Mutations in a nanobody designed against a DsrE family protein

The target is a bacterial DsrE family protein: MEEKQEKIVYFCTSGADNAEKASICFAMANAGMALDMDVKVALQGKAVQLAQKGFTDHVPATGGFPALKKLISDYIAQGGEIHVCKPCMEERNIADSDLIEGAQVTAGGTLNIMAAASDAQMVY

The starting nanobody, numbered sequentially along its chain, is: QLQLVESGGGLVQAGGSMRLSCAASGTISSYVVGWHRQAPGKQRELVAKIRGDRTRYDDSVKGRFTISRDNTKNTVYLQMNSLKVEDTAVYYCAAFDLARGYWGYWGQGTQVTVSS

This is the structural model for those sequences.
């Protein structure tokens, strides 16, 4: 029998307004990647700013975690997917070109499809 | 804390082979251990990892690189075959801190340069 990967989607909904929650979201996603799961991160609401170029440079480490910049860098280095909610970007005047390398713009319907196709969903 | 020391890097011609070693100061059998690389101006990338008996590889190195572990020596290896100029980078051994959710233990890095 061929090996099956568990599919997990992490919905990160907090940005700099709650850097600890944002950190937990990426720390859990990093652990999922390290454990060889099929991981996707979806950024919604204020969390879309975490994928904006330069944004995390000034967000200090909190909650006993390394800074979000490192957590996100680790996630991307592992080949992790970052999906950024388009309407949430539009609300904040974030253009597609403002996103960090490794992030992709995703429509709301696609996020529902991702969640429905996964084995587990975690919301932070 | 766990210390990691890489060795085995250097200059090699394209098509050649090289073996990197990562000696750990303590038991590594319970960690996810991986080899990352970073070329100048590029993002760091994980190229191979090992957890227990499970190994995974980035698509760019599949079939050419093999990660392995010797628990009696607390050492992880990366055998690199059929090397390409694109494999030129600093290679880092790292161990993943599952409790905190990040690559928390890093070696100093070893330069691998592949000449055409």
């Amino acid at each position: 029998m061929e090996e099956k990967q568990e599919k997990i989607v992490y919905f990160c909904t907090s940005g700099a307004d709650n850097a600890e929650k944002a950190s937990i979201c990426f720390a859990m996603a990093n652990a999922g990647m390290a454990l060889d799961m099929d991981v996707k991160v979806a950024l919604q609401g204020k969390a879309v700013q975490l994928a904006q170029k330069g944004f995390t440079d000034h967000v200090p480490a909190t909650g006993g975690f390394p800074a979000l910049k490192k957590l996100i860098s680790d996630y991307i280095a592992q080949g992790g997917e970052i999906h950024v909610c388009k309407p949430c970007m539009e609300e904040r005047n974030i253009a597609d070109s403002d996103l960090i390398e490794g992030a992709q713009v995703t429509a709301g319907g696609t996020l529902n499809i991702m969640a429905a196709a996964s084995d587990a969903q975690m919301v932070y | 804390q766990l210390q990691l020391v890489e060795s085995g890097g250097g200059l090699v011609q394209a098509g050649g082979s090289m073996r990197l070693s990562c000696a750990a100061s303590g038991t590594i059998s319970s960690y996810v251990v991986g080899w990352h690389r970073q070329a100048p101006g590029k993002q760091r990338e994980l190229v191979a990892k090992i957890r227990g008996d499970r190994t995974r590889y980035d698509d760019s190195v599949k079939g050419r690189f093999t990660i392995s572990r010797d628990n009696t020596k607390n050492t992880v290896y990366l055998q690199m075959n059929s090397l390409k100029v694109e494999d030129t980078a600093v290679y880092y051994c790292a161990a993943f801190d599952l409790a905190r959710g990040y690559w928390g233990y890093w070696g100093q890095g070893t330069q691998v340069t592949v000449s055409s």

All structures and binding outcomes here are computational predictions, not measurements.

In round 1, K49R/F96G sharply lowers predicted affinity. In the starting binder, CDR2 Lys49 forms a hydrogen bond to the target's Met33 backbone and a salt bridge to its Asp36, while CDR3 Phe96 rests against target helix residues Asn30, Ala31 and Ala34. The variant cannot be placed reliably. Arginine keeps the charge, whereas glycine removes the whole ring, making F96G the likelier cause, although neither mutation is isolated.

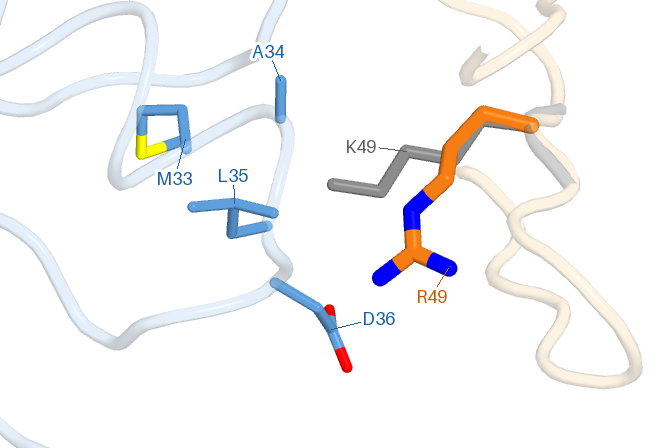
K49R overlaid on the earlier pose near target Met33 and Asp36, with the old side chain gray, the new orange and target residues blue. Each close-up shows one of several predicted models, with close polar atoms joined by dashes; the text follows the consensus of the predictions, so the two can differ.

With R56K/W103E in round 2, the binder is predicted to bind more loosely. Lys56 keeps the arginine's salt bridge to target Asp36. CDR3 Trp103 lies against target Asp74 and Gln78, with a backbone hydrogen bond to Lys70; glutamate instead touches target Pro66 and Lys70. Two framework links also disappear: binder Arg44's salt bridge to target Asp74, and binder Leu46's backbone hydrogen bond to target Ala77.

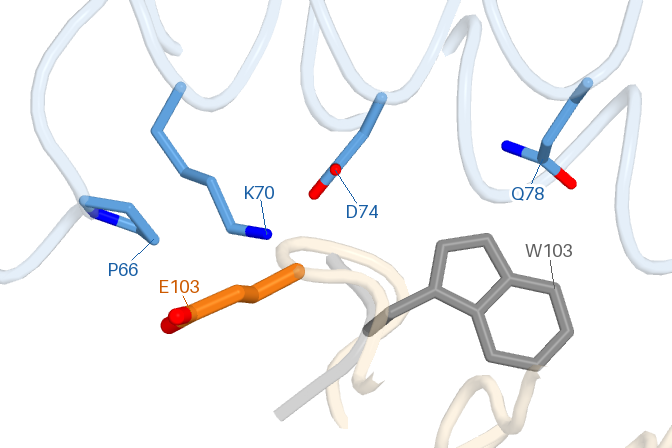
W103E beside target Pro66, Lys70, Asp74 and Gln78.

When W103S is made alone in round 3, predicted binding goes down. Serine touches target Lys70 and hydrogen-bonds to Asp74, but the same two framework links break. A small polar group apparently cannot replace the broad indole ring, which may help seat the framework against the target helix.

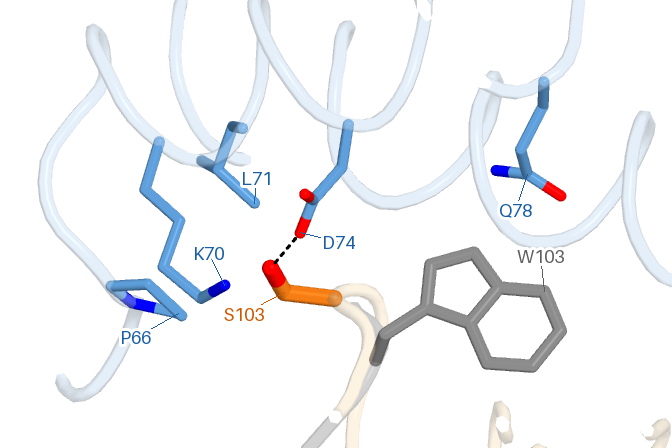
W103S among target Lys70, Asp74 and Gln78.

Predicted binding after F96W/Y102R, in round 4, is greatly reduced. The pair enlarges the ring facing target Ala31 and Ala34 and replaces the tyrosine on target Pro66 with a charged side chain. No dependable binding mode emerges, and either mutation could be responsible.

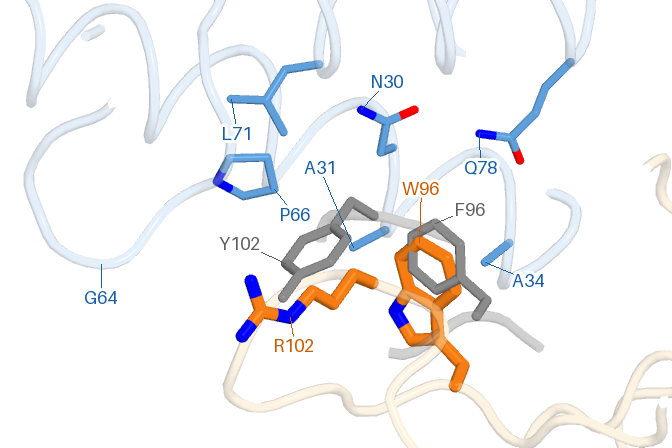
F96W/Y102R with target Asn30, Ala31, Ala34 and Pro66.

In round 5, F96V alone lowers predicted affinity steeply, leaving the binder's position uncertain. Valine is hydrophobic but short and branched, and probably cannot cover target Asn30, Ala31 and Ala34 as a flat phenyl ring does.

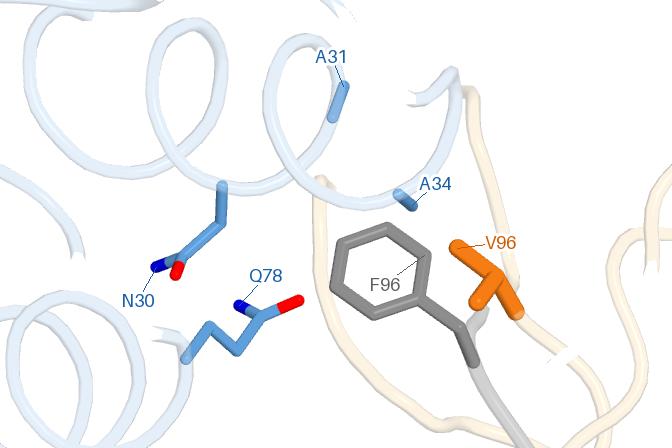
F96V facing target Asn30, Ala31 and Ala34.

With G101L/W103L in round 6, the binder is expected to bind about as before, and the starting design remains the current lead. Gly101 only grazes target Ala27 and Asn30, whereas Leu101, in a shifted pose, meets Ala27, Met28 and Phe65. Leu103 trades the tryptophan's contacts for target Pro66, and both framework links are lost. New packing at position 101 may offset those losses.

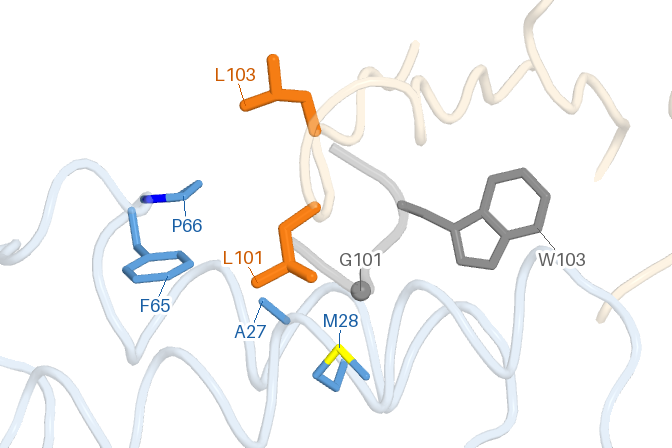
G101L/W103L near target Ala27, Met28, Phe65 and Pro66, with the old binder overlaid on the new pose.

When W103H is made in round 7, predicted binding falls a long way. Histidine sits against target Pro66 and Lys70 instead of Asp74 and Gln78, and the framework links break again. Aromatic character alone seems insufficient, though the contacts do not explain why histidine fares worse than serine.

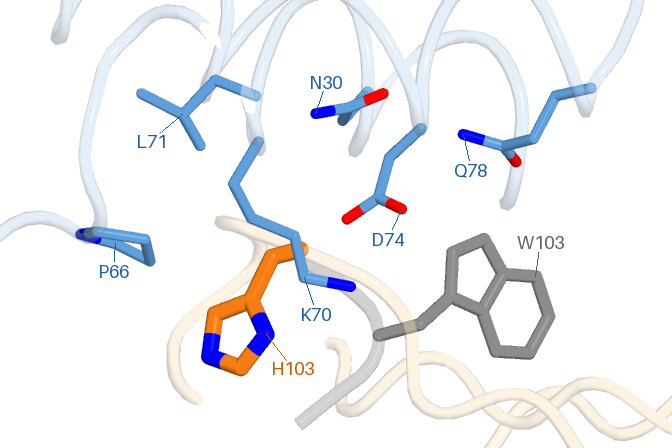
W103H with target Pro66, Lys70, Asp74 and Gln78.

Computed binding after V32G, in round 8, is much weaker. CDR1 Val32 contacts target Ala34, and without its side chain the model finds no convincing complex. Glycine may both remove hydrophobic packing and loosen the binder's backbone.

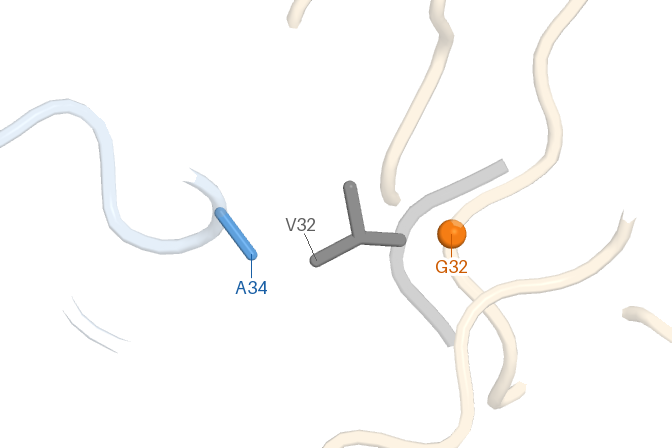
V32G opposite target Ala34.

In round 9, K49A/R54K raises predicted affinity, and the variant becomes the current lead. Lys54 preserves the salt bridge to target Glu3, while Ala49 gives up the bonds to target Met33 and Asp36. Binder Arg56 takes over the hydrogen bond to the Met33 backbone but loses its own Asp36 salt bridge. Less crowding of positive side chains might help, but the contacts do not clearly explain the gain.

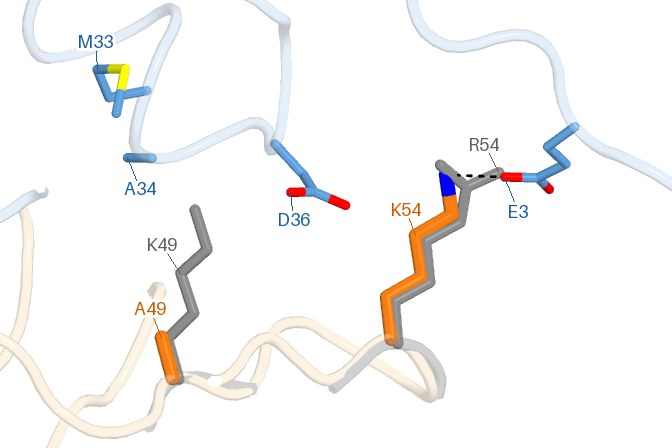
K49A/R54K near target Glu3, Met33 and Asp36.

Once G101R is added in round 10, the binder is predicted to bind more tightly, and the mutation is carried forward. Arginine reaches target Ala27, Met28 and Ala31, a nonpolar patch, suggesting that its long aliphatic stem is the useful part. Elsewhere, binder Arg56 regains its salt bridge to target Asp36 and binder Tyr102 meets target Phe65. Binder Arg44 is no longer close to the like-charged target Lys70, although Trp103 loses a backbone hydrogen bond to target Asp74.

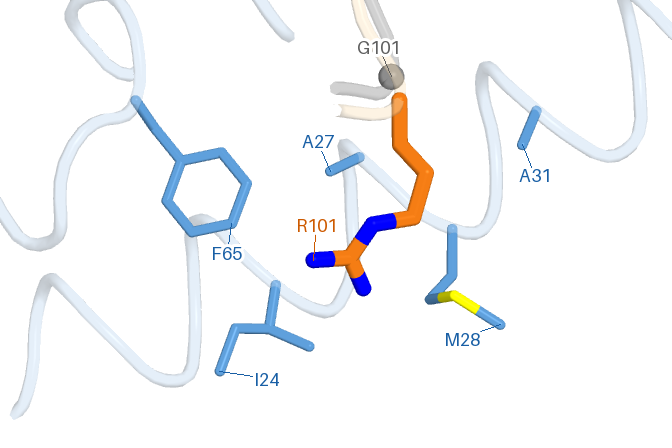
G101R beside target Ala27, Met28 and Ala31.

When V32I/T55P/R101G/Y102H is made in round 11, predicted binding goes up, and all four mutations enter the current lead. Ile32 keeps the contact with target Ala34, and Pro55 has no consistent target partner. The restored Gly101 exchanges the arginine's packing for a backbone hydrogen bond to target Asn30. His102 leaves target Phe65, stays on Pro66 and adds a hydrogen bond to Lys70, while binder Trp103 recovers its backbone bond to target Asp74. These polar links may outweigh the lost packing, but no single mutation can be credited.

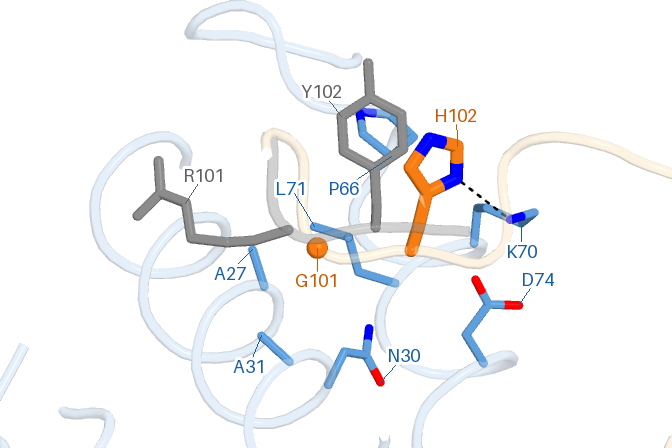
R101G/Y102H with target Ala27, Asn30, Pro66 and Lys70.

Predicted binding after R56L/G101N, in round 12, is severely reduced, with no trustworthy pose. Leucine cannot reproduce the arginine's polar bonds to target Met33 and Asp36, and asparagine may disturb the backbone geometry that lets Gly101 reach target Asn30. Their effects cannot be separated.

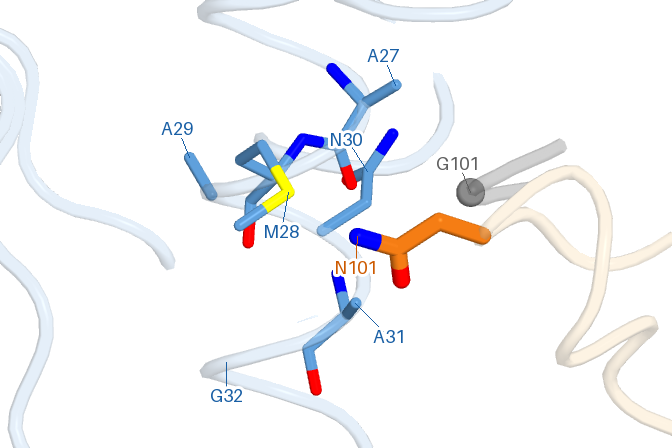
G101N overlaid on the earlier pose, along target Ala27 to Gly32.

In round 13, R51M/R56Y/F96V/R100I greatly lowers modelled affinity, and the binder has no well-defined placement. The mutations remove Arg51, which contacts target Leu35 and hydrogen-bonds to its backbone, along with the Arg56 charge, the Phe96 ring and Arg100, which only brushes the target. F96V was damaging alone and may be sufficient here.

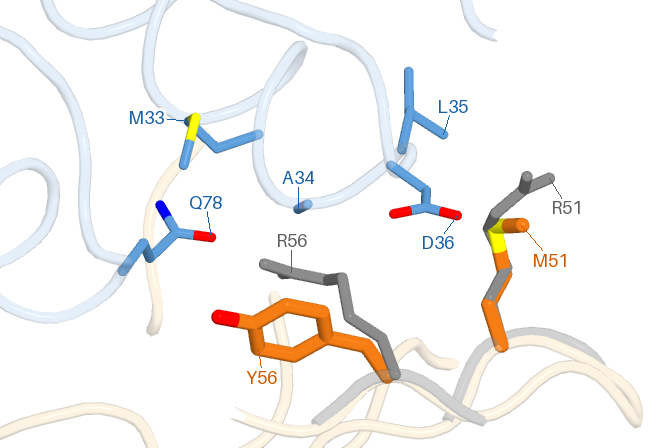
R51M/R56Y overlaid on the earlier pose near target Met33, Leu35 and Asp36.

With F96H in round 14, the binder is predicted to bind far more loosely, and no reliable complex is found. Histidine retains a flat ring, but it is smaller and more polar, probably a poor match for the methyl groups of target Ala31 and Ala34.

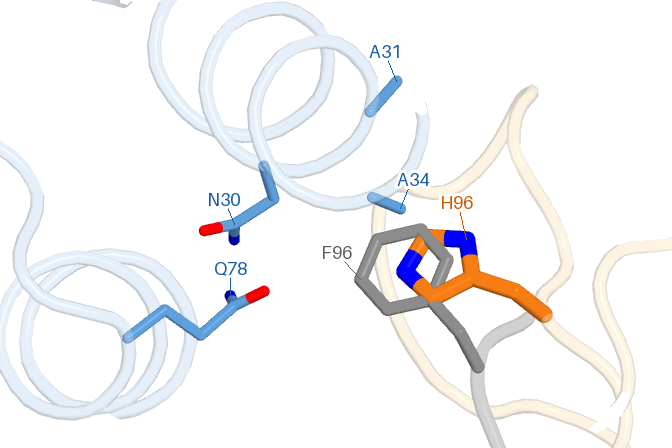
F96H facing target Asn30, Ala31 and Ala34.

When F96V is made in the current lead in round 15, predicted binding drops heavily and the pose is unresolved, as in round 5. The intervening mutations, including the larger Ile32 that also touches target Ala34, evidently do not compensate for the missing ring.

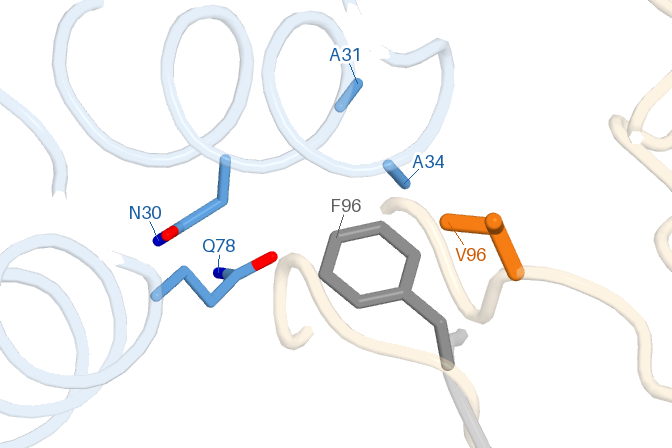
F96V with target Asn30, Ala31, Ala34 and Gln78.

Computed binding after R51I/K54F/F96T/H102E, in round 16, is far weaker, with no credible docked arrangement. The hydrophobic replacements cannot make the side-chain bonds to target Leu35 and Glu3, threonine lacks the Phe96 ring, and glutamate replaces the histidine at target Pro66 and Lys70. Losing Phe96 is a plausible cause, though any of the four may contribute.

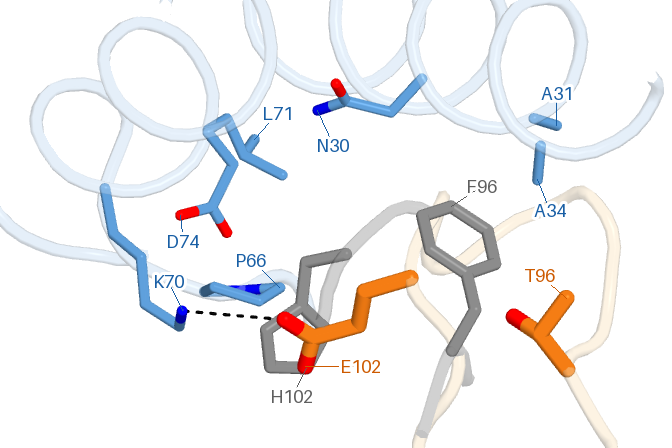
F96T/H102E near target Ala31, Ala34, Pro66 and Lys70.

In round 17, R56K leaves predicted affinity about unchanged and is not retained. Lysine keeps the hydrogen bond to the target's Met33 backbone but loses the contacts with its Asp36. That salt bridge therefore seems dispensable here, and W103E looks the likelier source of the decline in round 2.

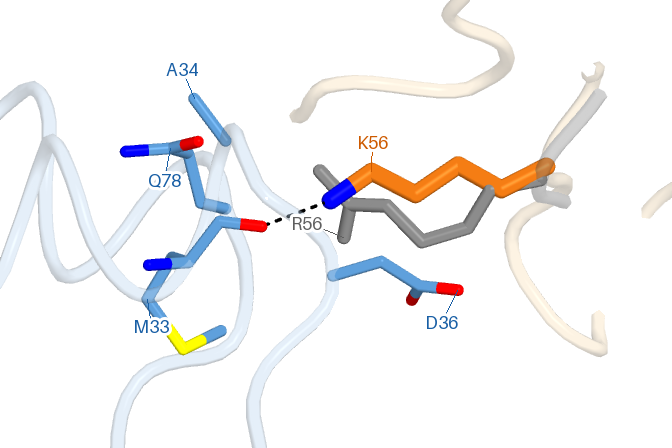
R56K beside target Met33 and Asp36.

The best design comes from round 11, differs from the start by V32I/K49A/R54K/T55P/Y102H, and has far better predicted binding, with a confidently modelled interface.

Its sequence is: QLQLVESGGGLVQAGGSMRLSCAASGTISSYIVGWHRQAPGKQRELVAAIRGDKPRYDDSVKGRFTISRDNTKNTVYLQMNSLKVEDTAVYYCAAFDLARGHWGYWGQGTQVTVSS

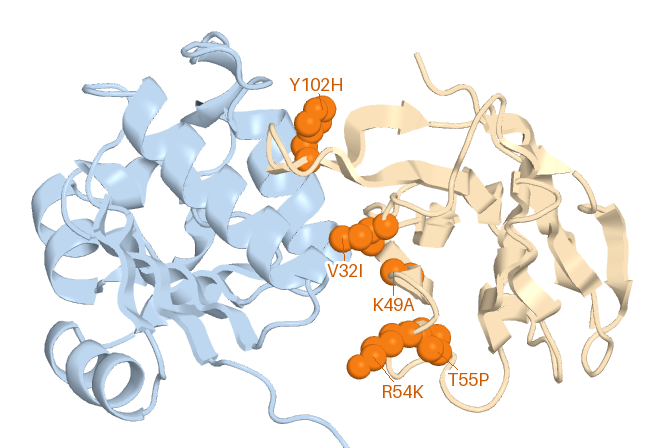
The final complex, with the target pale blue, the binder pale orange and side chains that differ from the start as orange spheres.

Against this target, the predictions favor phenylalanine at binder position 96 and valine or isoleucine at 32, covering the target helix around Ala34. They favor tryptophan at 103, against target Asp74 and Gln78, with framework Arg44 and Leu46 holding the same helix. Around this packing, the best design uses binder Arg51 and Arg56 to hydrogen-bond to the target backbone and Lys54 to pair with target Glu3. Lysine also serves at 56, while position 49 needs no charge. In CDR3, either arginine at 101 on the nonpolar patch or, in the best combination, Gly101 with His102 is favored. The changes to avoid are glycine at 32 and replacement of Phe96 or Trp103: every variant lacking Phe96 fares far worse in the predictions, and every Trp103 substitution costs the two framework links.